# Shaping an antibody Fv against FliT

Our target is the flagellar protein FliT from Cyanophyceae: MLTSAQTSQLQHCLELARDITQHQEAIAQFTHLRDAIVQDEAAKTLIDGIWAEVLAARRSAAFWQQLSDVEKDVSERLAQNHVQLQQNYLRLMQEM

Our starting Fv, with heavy chain (HC) and light chain (LC) each numbered sequentially: VH: EVQLVESGGGLVQPGGSLRLSCAASGYTFSDYFDHWVRQAPGKGLEWIGGIVPVRGRTIFSPKFKGRFTISADTSKNTAYLQMNSLRAEDTAVYYCARLIPDIYIQYWGQGTLVTVSS VL: DIQMTQSPSSLSASVGDRVTITCRASSSVSYNLVHWYQQKPGKAPKLLIYSNSFLQSGVPSRFSGSRSGTDFTLTISSLQPEDFATYYCQQGNLRSTFGQGTKVEIK

Predicted structure:
Amino acid sequence: MLTSAQTSQLQHCLELARDITQHQEAIAQFTHLRDAIVQDEAAKTLIDGIWAEVLAARRSAAFWQQLSDVEKDVSERLAQNHVQLQQNYLRLMQEM
Amino acid sequence: EVQLVESGGGLVQPGGSLRLSCAASGYTFSDYFDHWVRQAPGKGLEWIGGIVPVRGRTIFSPKFKGRFTISADTSKNTAYLQMNSLRAEDTAVYYCARLIPDIYIQYWGQGTLVTVSS
Amino acid sequence: DIQMTQSPSSLSASVGDRVTITCRASSSVSYNLVHWYQQKPGKAPKLLIYSNSFLQSGVPSRFSGSRSGTDFTLTISSLQPEDFATYYCQQGNLRSTFGQGTKVEIK
């Protein structure tokens, strides 16, 4: 059963994991928590493997979010260019 | 575990064209991003652009849009950099790199030299 | 477009010295992340640190990275003979920019 302090430290680890710039600290904090709870070396290895996968999944999600953000920005610029082109065309039509 | 080999570099005259290849071998991840970086002699690194080959999506630095295009052939595990209307300032070593987002590892080729000179 | 101003452009140091290299972003960077590379003559760049502070596998622990606002720092706590190289920062993964480089030379 986790103590209140250990539960708070776990929540802190989970918050660090959500920010890929904090993953080195997430590893350090989790290792500290793990050592306080787990004594069996095989169990430590298993838990570290799972934690590494959690962090890797967060990094992968961040990369694909970055790609999605670039795609959105390109789409917004294309839409703005289209509006400008339409306005230029309408101006030319009025001048003829 | 992944190896990248660039090829296609060499001497070319101004105004010419060249296609660089980046052939990958070893383990192939399901999601990856291939990109190109160049380095003029005695100068720093300059990011050109990249491709997500599985999705066919290309992204360019604004500086290179128009003259350079990036493509990939997933069946050959190869990315390409097509360079047109080459100028003397395009003389550089061209590196390809593969980023694996899942594990955040980058693999780099050894580079291929492109020299644009009369 | 984010500019990365890297300083110093070169430095001379002795084995055992603490070395600090800084990159400053021209404005707030998307995702507030920078990668650090080492490059030796005639070789491809080698990734040392990604996402500001995460040390790559196989990279010695004497390398560390940190951030304060728009300033990003690479520190080598005790310089070794194999650390004489040129170092680059890189902003982001997509549409990225590199710093100008810092050459670390033996004194």
């Amino acid at each position: 059963m986790l103590t209140s302090a250990q539960t708070s430290q776990l929540q802190h680890c989970l918050e660090l994991a959500r920010d890929i710039t904090q993953h080195q600290e997430a590893i350090a904090q989790f290792t500290h928590l793990r050592d306080a709870i787990v004594q069996d070396e095989a169990a430590k290895t298993l838990i570290d493997g799972i934690w590494a996968e959690v962090l890797a999944a967060r990094r992968s999600a961040a990369f694909w979010q970055q790609l999605s953000d670039v795609e959105k920005d390109v789409s917004e610029r294309l839409a703005q260019n289209h509006v400008q082109l339409q306005q230029n065309y309408l101006r030319l039509m009025q001048e003829m | 575990e992944v190896q990248l080999v660039e090829s296609g570099g060499g001497l070319v005259q101004p105004g010419g064209s060249l296609r660089l290849s980046c052939a990958a071998s070893g383990y192939t991840f399901s999601d990856y991003f291939d990109h190109w970086v160049r380095q003029a002699p005695g100068k720093g690194l300059e990011w050109i652009g990249g491709i997500v080959p599985v999705r066919g999506r290309t992204i360019f630095s604004p500086k290179f849009k128009g003259r350079f295009t990036i493509s990939a052939d997933t069946s050959k595990n190869t990315a390409y950099l097509q360079m047109n209307s080459l100028r003397a300032e395009d003389t550089a070593v061209y590196y390809c790199a593969r980023l694996i987002p899942d594990i955040y590892i980058q693999y780099w080729g050894q580079g291929t030299l492109v020299t644009v000179s009369s | 477009d984010i500019q990365m101003t890297q300083s110093p452009s070169s430095l001379s140091a002795s084995v055992g010295d603490r070395v600090t290299i800084t990159c400053r972003a021209s404005s707030s960077v998307s995702y507030n992340l920078v990668h650090w590379y080492q490059q030796k003559p005639g070789k491809a760049p080698k990734l040392l640190i990604y996402s500001n502070s995460f040390l790559q596998s196989g990279v010695p622990s004497r390398f560390s990275g940190s951030r304060s606002g728009t300033d990003f720092t690479l520190t080598i706590s005790s310089l070794q003979p194999e650390d004489f190289a040129t170092y680059y920062c890189q902003q982001g993964n997509l549409r990225s920019t590199f710093g100008q480089g810092t050459k670390v030379e033996i004194k």

Every structure and binding effect here is computed, not measured.

## 1. HC Pro101Leu + LC Tyr50His + LC Leu94Val

HC Pro101 rests on target Phe63 and Trp64, LC Tyr50 grazes target Arg59, and LC Leu94 covers target Phe63, Gln66 and Leu67. Placed in the starting design, our first parent, these substitutions leave predicted binding about where it was. The new side chains keep much the same contacts, and the parent stays.

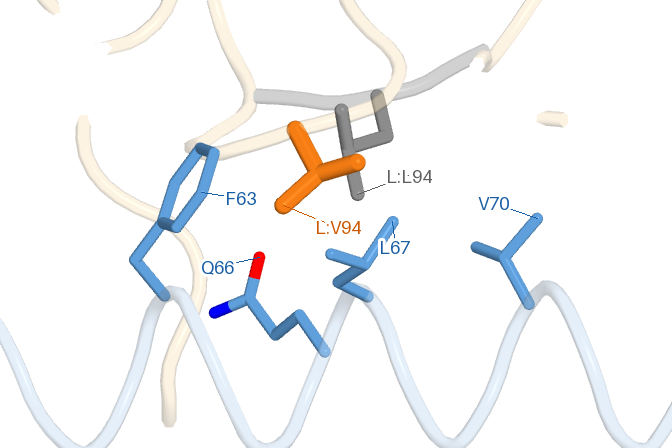
LC Leu94Val beside target Phe63, Gln66, Leu67 and Val70, with the old side chain gray, the new one orange and the target blue. Here and below, any dashes link polar atoms that lie close in one sampled model; the discussion ignores those that don't recur across predictions.

## 2. HC Arg57Thr + LC Tyr31Ser

HC Arg57 forms a salt bridge with target Glu71, while LC Tyr31 touches target Gln66 and hydrogen-bonds to Asp69. What this pair does to predicted binding is strengthen it greatly.

The pose shifts. HC Thr57 meets target Leu67 and hydrogen-bonds to Glu71, HC Arg55 takes over the salt bridge, and LC Ser31 only brushes the target. Smaller side chains may let the Fv settle better, though we cannot divide the credit. This becomes the parent.

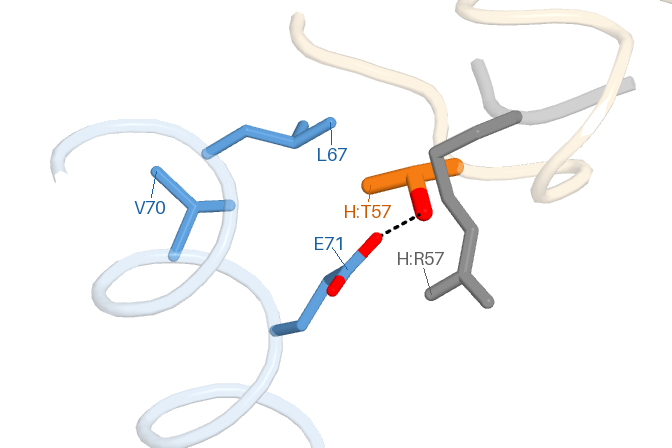
HC Arg57Thr with target Leu67, Val70 and Glu71.

## 3. HC Phe33Tyr + HC Ile100Leu + HC Ile103Leu

HC Phe33 lies against target Phe63, and neither isoleucine holds a steady contact. There is reason to expect that this trio makes binding stronger.

HC Tyr33 keeps the aromatic contact, HC Leu100 grazes target Phe63, and HC Leu103 reaches both Arg59 and Phe63. Moving the branch away from the backbone may help leucine fit there. We carry all three forward as the parent.

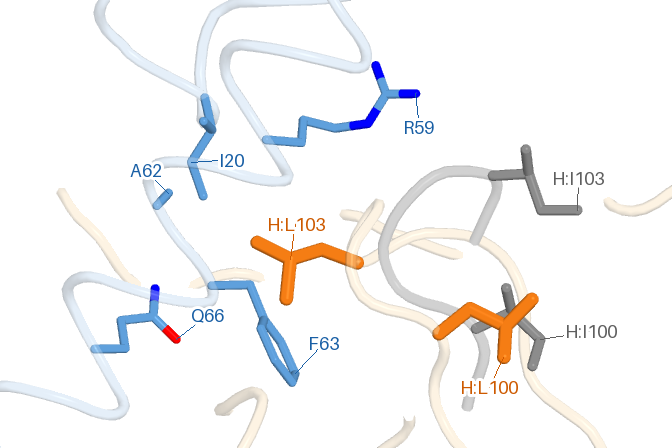
HC Ile103Leu + HC Ile100Leu near target Ile20, Arg59, Ala62, Phe63 and Gln66, with the old binder laid onto the new pose.

## 4. HC Thr57Phe + HC Tyr104Phe + LC Phe54Tyr

HC Thr57 hydrogen-bonds to target Glu71, HC Tyr104 leans on target Arg59, and LC Phe54 covers target His23, Gln24 and Ile27. In the model, this variant engages the target far less strongly than the parent.

Both new phenylalanines touch more of the target, but the position 57 hydrogen bond disappears, HC Leu103 lets go, and LC Tyr54 retains only target Gln24. The extra contact apparently cannot compensate.

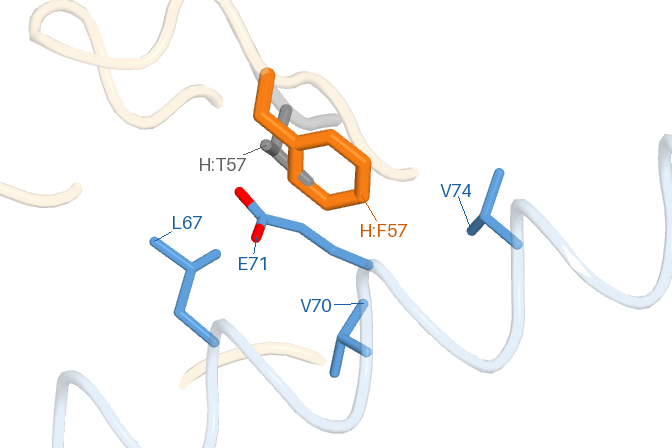
HC Thr57Phe with target Leu67, Val70, Glu71 and Val74.

## 5. HC Ser30Thr + LC Phe54Leu

HC Ser30 has no steady partner, so now watch LC Phe54 on target His23, Gln24 and Ile27. The variant's predicted affinity decreases. HC Thr30 still holds nothing, while LC Leu54 misses target Ile27, and LC Ser53 loses its hydrogen bond to target Gln24. Perhaps this patch needs the ring's reach.

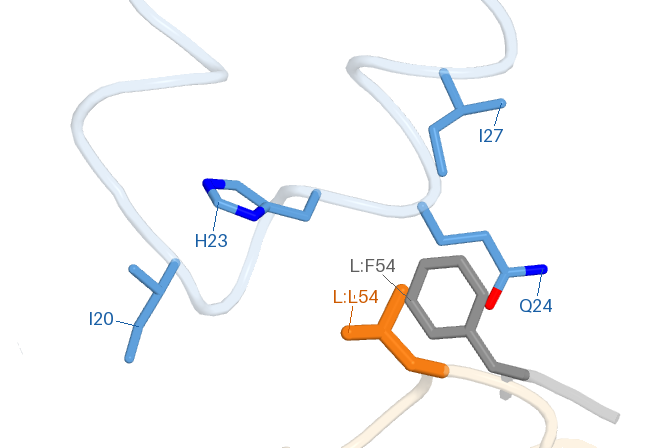
LC Phe54Leu with target Ile20, His23, Gln24 and Ile27.

## 6. HC Asp102Gln + HC Leu103Val + LC Asn93Glu

HC Asp102 makes a backbone hydrogen bond to target Arg59, HC Leu103 sits against Arg59 and Phe63, and LC Asn93 hydrogen-bonds to target Gln66. Placed in the parent, these substitutions shift predicted binding unfavorably. Both hydrogen bonds go, and HC Val103 seems too short to reach the target. Any of these losses could matter.

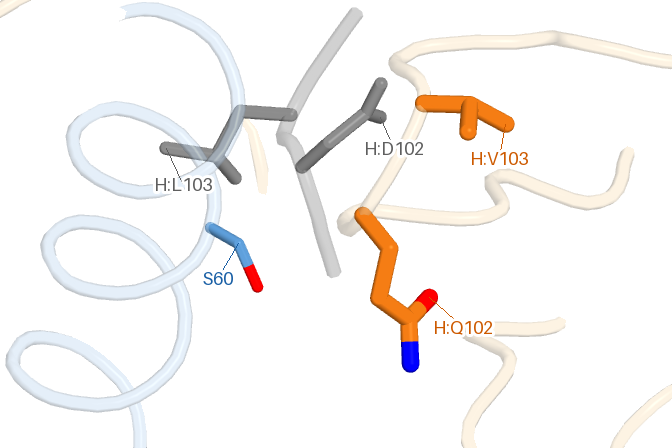
HC Leu103Val + HC Asp102Gln near target Ser60, with the old binder laid onto the new pose.

## 7. HC Arg55Lys + HC Tyr104Ser + LC Ser30Tyr

HC Arg55 touches target Leu67 and pairs with Glu71, HC Tyr104 rests on target Arg59, and LC Ser30 skims target Thr21. What this set does to computed binding is weaken it sharply.

HC Lys55 keeps the charge but loses the salt bridge, so arginine's longer, forked tip may be important. HC Ser104 also gives up most contact with target Arg59, and LC Tyr30 finds no steady partner.

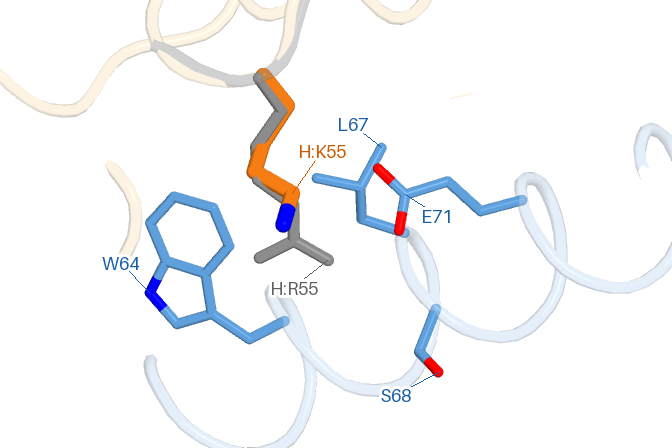
HC Arg55Lys with target Trp64, Leu67, Ser68 and Glu71.

## 8. HC Asp31Gly + HC Tyr104Leu

HC Asp31 lies on target Trp64, and HC Tyr104 on target Arg59. We can expect this pair to make binding weaker. Glycine, lacking a side chain, hardly meets the tryptophan. HC Leu104 still touches target Arg59, but HC Asp102 and HC Leu103 release it, suggesting that tyrosine helps position this loop, CDR-H3.

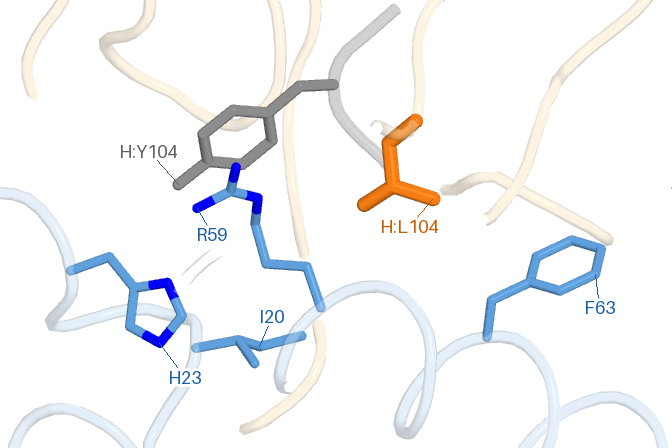
HC Tyr104Leu with target Ile20, His23, Arg59 and Phe63.

## 9. HC Tyr33Ile + HC Pro101Leu

Both original residues press on target Phe63. This variant is predicted to engage the target less strongly than the parent.

Both replacements keep that contact, and HC Leu101 adds target Trp64 and a backbone hydrogen bond to Ser60, yet HC Leu103 disengages. Variant 1 tolerated HC Leu101, so I suspect the lost ring at position 33, although that parent was different.

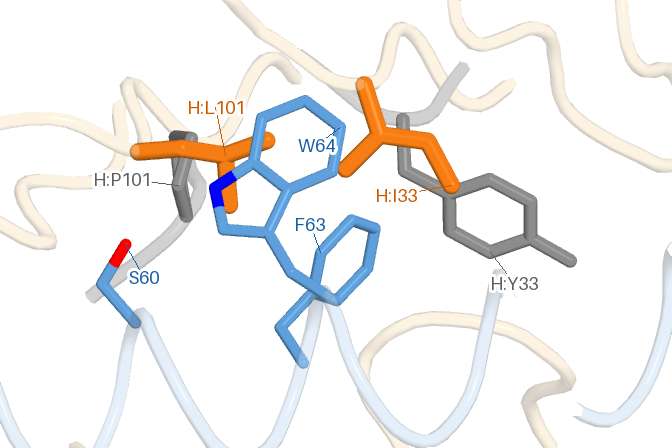
HC Pro101Leu + HC Tyr33Ile with target Ser60, Phe63 and Trp64.

## 10. HC Arg55His + HC Tyr104Phe

We return to the HC Arg55 salt bridge with target Glu71, and to HC Tyr104 on target Arg59. The variant's predicted affinity decreases steeply. Histidine, mostly uncharged, offers Glu71 only a hydrogen bond. HC Phe104 gains target Ile20 while HC Leu103 loses its hold, as in variant 4. Either change could be responsible.

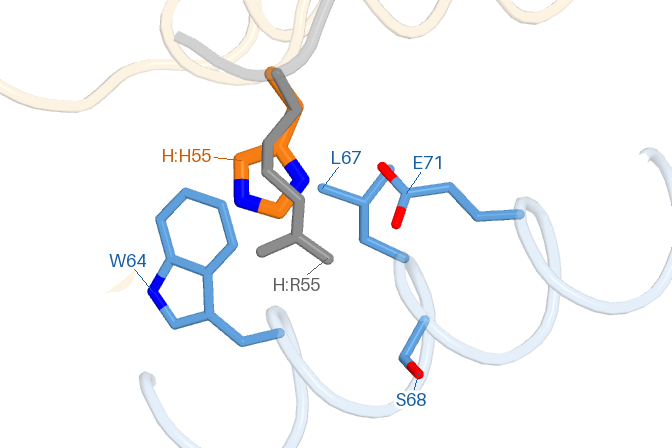
HC Arg55His with target Trp64, Leu67, Ser68 and Glu71.

## 11. HC Tyr33Met + LC Ser31Tyr

HC Tyr33 contacts target Phe63, and LC Ser31 just brushes target Thr21. In the parent, this pair shifts computed binding unfavorably. HC Met33 still meets Phe63, and the restored LC Tyr31 only grazes target Ile20. The contacts do little to explain the drop, though position 33 again lacks a ring.

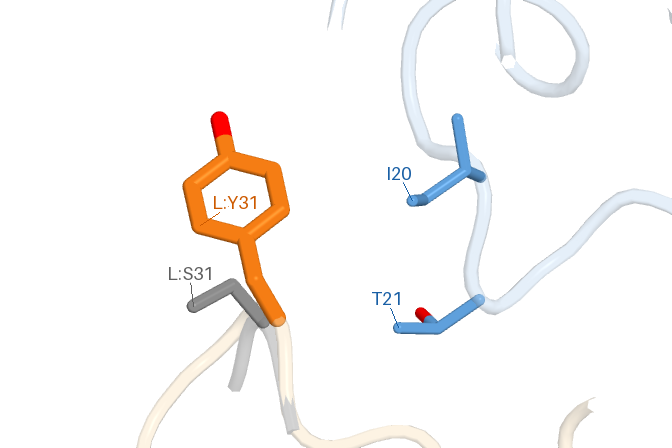
LC Ser31Tyr with target Ile20 and Thr21.

## 12. HC Asp31Ala + HC Leu100Val

HC Asp31 rests on target Trp64, while HC Leu100 lightly touches target Phe63. What these substitutions do to predicted binding is weaken it. Alanine keeps its contact, but valine has none, and HC Asp102 and HC Leu103 leave target Arg59. A branch close to the backbone may unsettle CDR-H3.

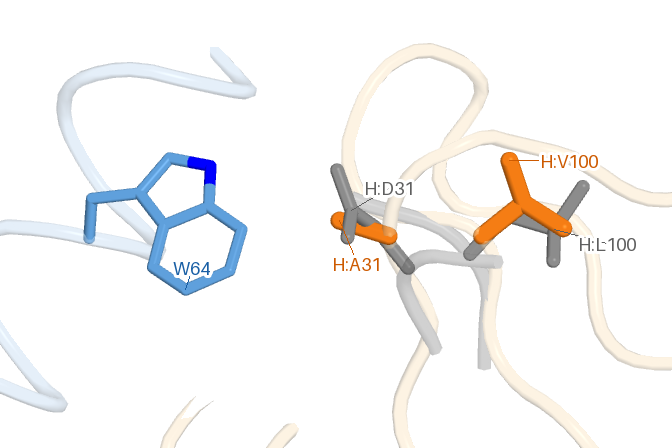
HC Asp31Ala + HC Leu100Val with target Trp64.

## 13. HC Arg55His + LC Ser31Phe + LC Ser53Thr

HC Arg55 pairs with target Glu71, LC Ser31 skims target Thr21, and LC Ser53 hydrogen-bonds to target Gln24. There is reason to expect much weaker binding from this combination.

LC Phe31 spreads over target Ile20, Ala62 and Gln66, while LC Thr53 touches Gln24 without the hydrogen bond. The salt bridge is gone again, this time with HC Tyr104 unchanged, which strengthens the case for arginine.

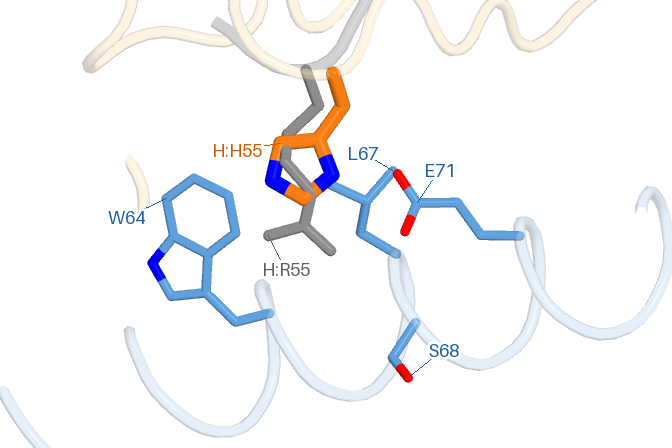
HC Arg55His with target Trp64, Leu67, Ser68 and Glu71.

## 14. HC Ile59Asn + HC Tyr104Trp + LC Phe54Tyr

HC Ile59 meets target Val70, HC Tyr104 meets target Arg59, and LC Phe54 spans target His23, Gln24 and Ile27. As modelled, this variant engages the target far less strongly than the parent.

LC Tyr54 keeps those contacts, but polar HC Asn59 scarcely touches the valine. HC Trp104 spreads widely and hydrogen-bonds to the target Arg59 backbone, possibly crowding out HC Leu103, which loses its contacts.

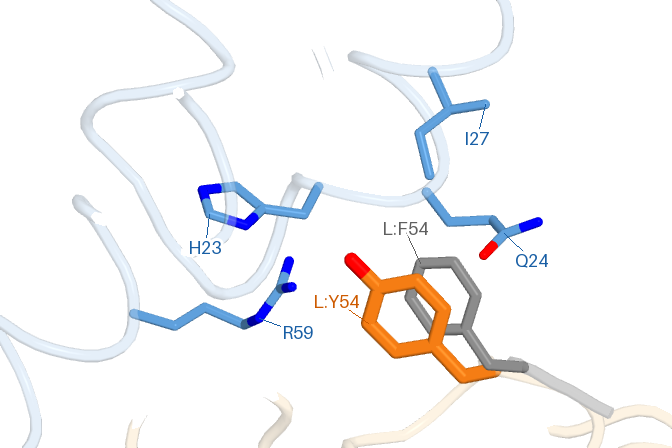
LC Phe54Tyr with target His23, Gln24, Ile27 and Arg59.

## 15. HC Pro101Thr + LC Ser53Thr

HC Pro101 sits on target Phe63, and LC Ser53 hydrogen-bonds to target Gln24. The variant's predicted affinity is roughly maintained. HC Thr101 adds target Trp64, while LC Thr53 loses the hydrogen bond. These effects may be small or may cancel, and we keep the parent.

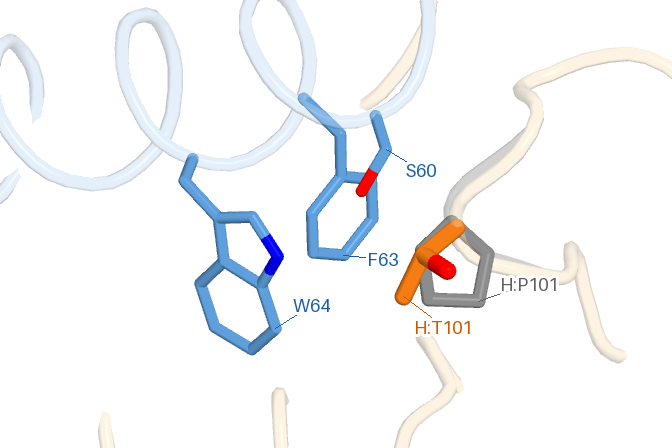
HC Pro101Thr with target Ser60, Phe63 and Trp64.

## What FliT wants from a binder

Our best design is variant 3, carrying HC Phe33Tyr + HC Arg57Thr + HC Ile100Leu + HC Ile103Leu + LC Tyr31Ser. It is predicted to bind far better than the start, with moderate confidence in the interface.

Its sequence is: VH: EVQLVESGGGLVQPGGSLRLSCAASGYTFSDYYDHWVRQAPGKGLEWIGGIVPVRGTTIFSPKFKGRFTISADTSKNTAYLQMNSLRAEDTAVYYCARLLPDLYIQYWGQGTLVTVSS VL: DIQMTQSPSSLSASVGDRVTITCRASSSVSSNLVHWYQQKPGKAPKLLIYSNSFLQSGVPSRFSGSRSGTDFTLTISSLQPEDFATYYCQQGNLRSTFGQGTKVEIK

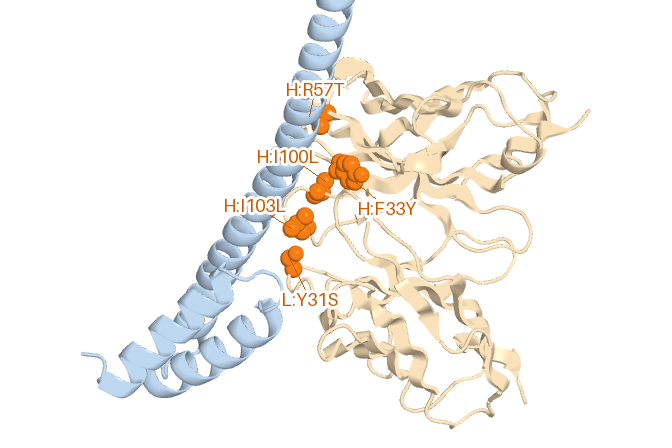
The final complex, with the target pale blue, the binder pale orange and side chains that differ from the start as orange spheres.

Remember that substitutions always came in groups, so individual preferences are inferences. Around target Phe63, Trp64 and Arg59, the predictions favor an aromatic ring at HC 33, leucines at HC 100 and 103, and tyrosine at HC 104, with Asp31 retained and some freedom at HC 101. At target Glu71 and Leu67, they favor HC Arg55 for the salt bridge and small, polar HC Thr57 beside it, with nonpolar HC Ile59 on target Val70. On the light chain, they favor Phe54 over target His23, Gln24 and Ile27, Asn93 bonding to target Gln66, and a small residue at position 31.

They disfavor giving up that salt bridge, and adding bulk that gains contacts while HC Leu103 loses its own.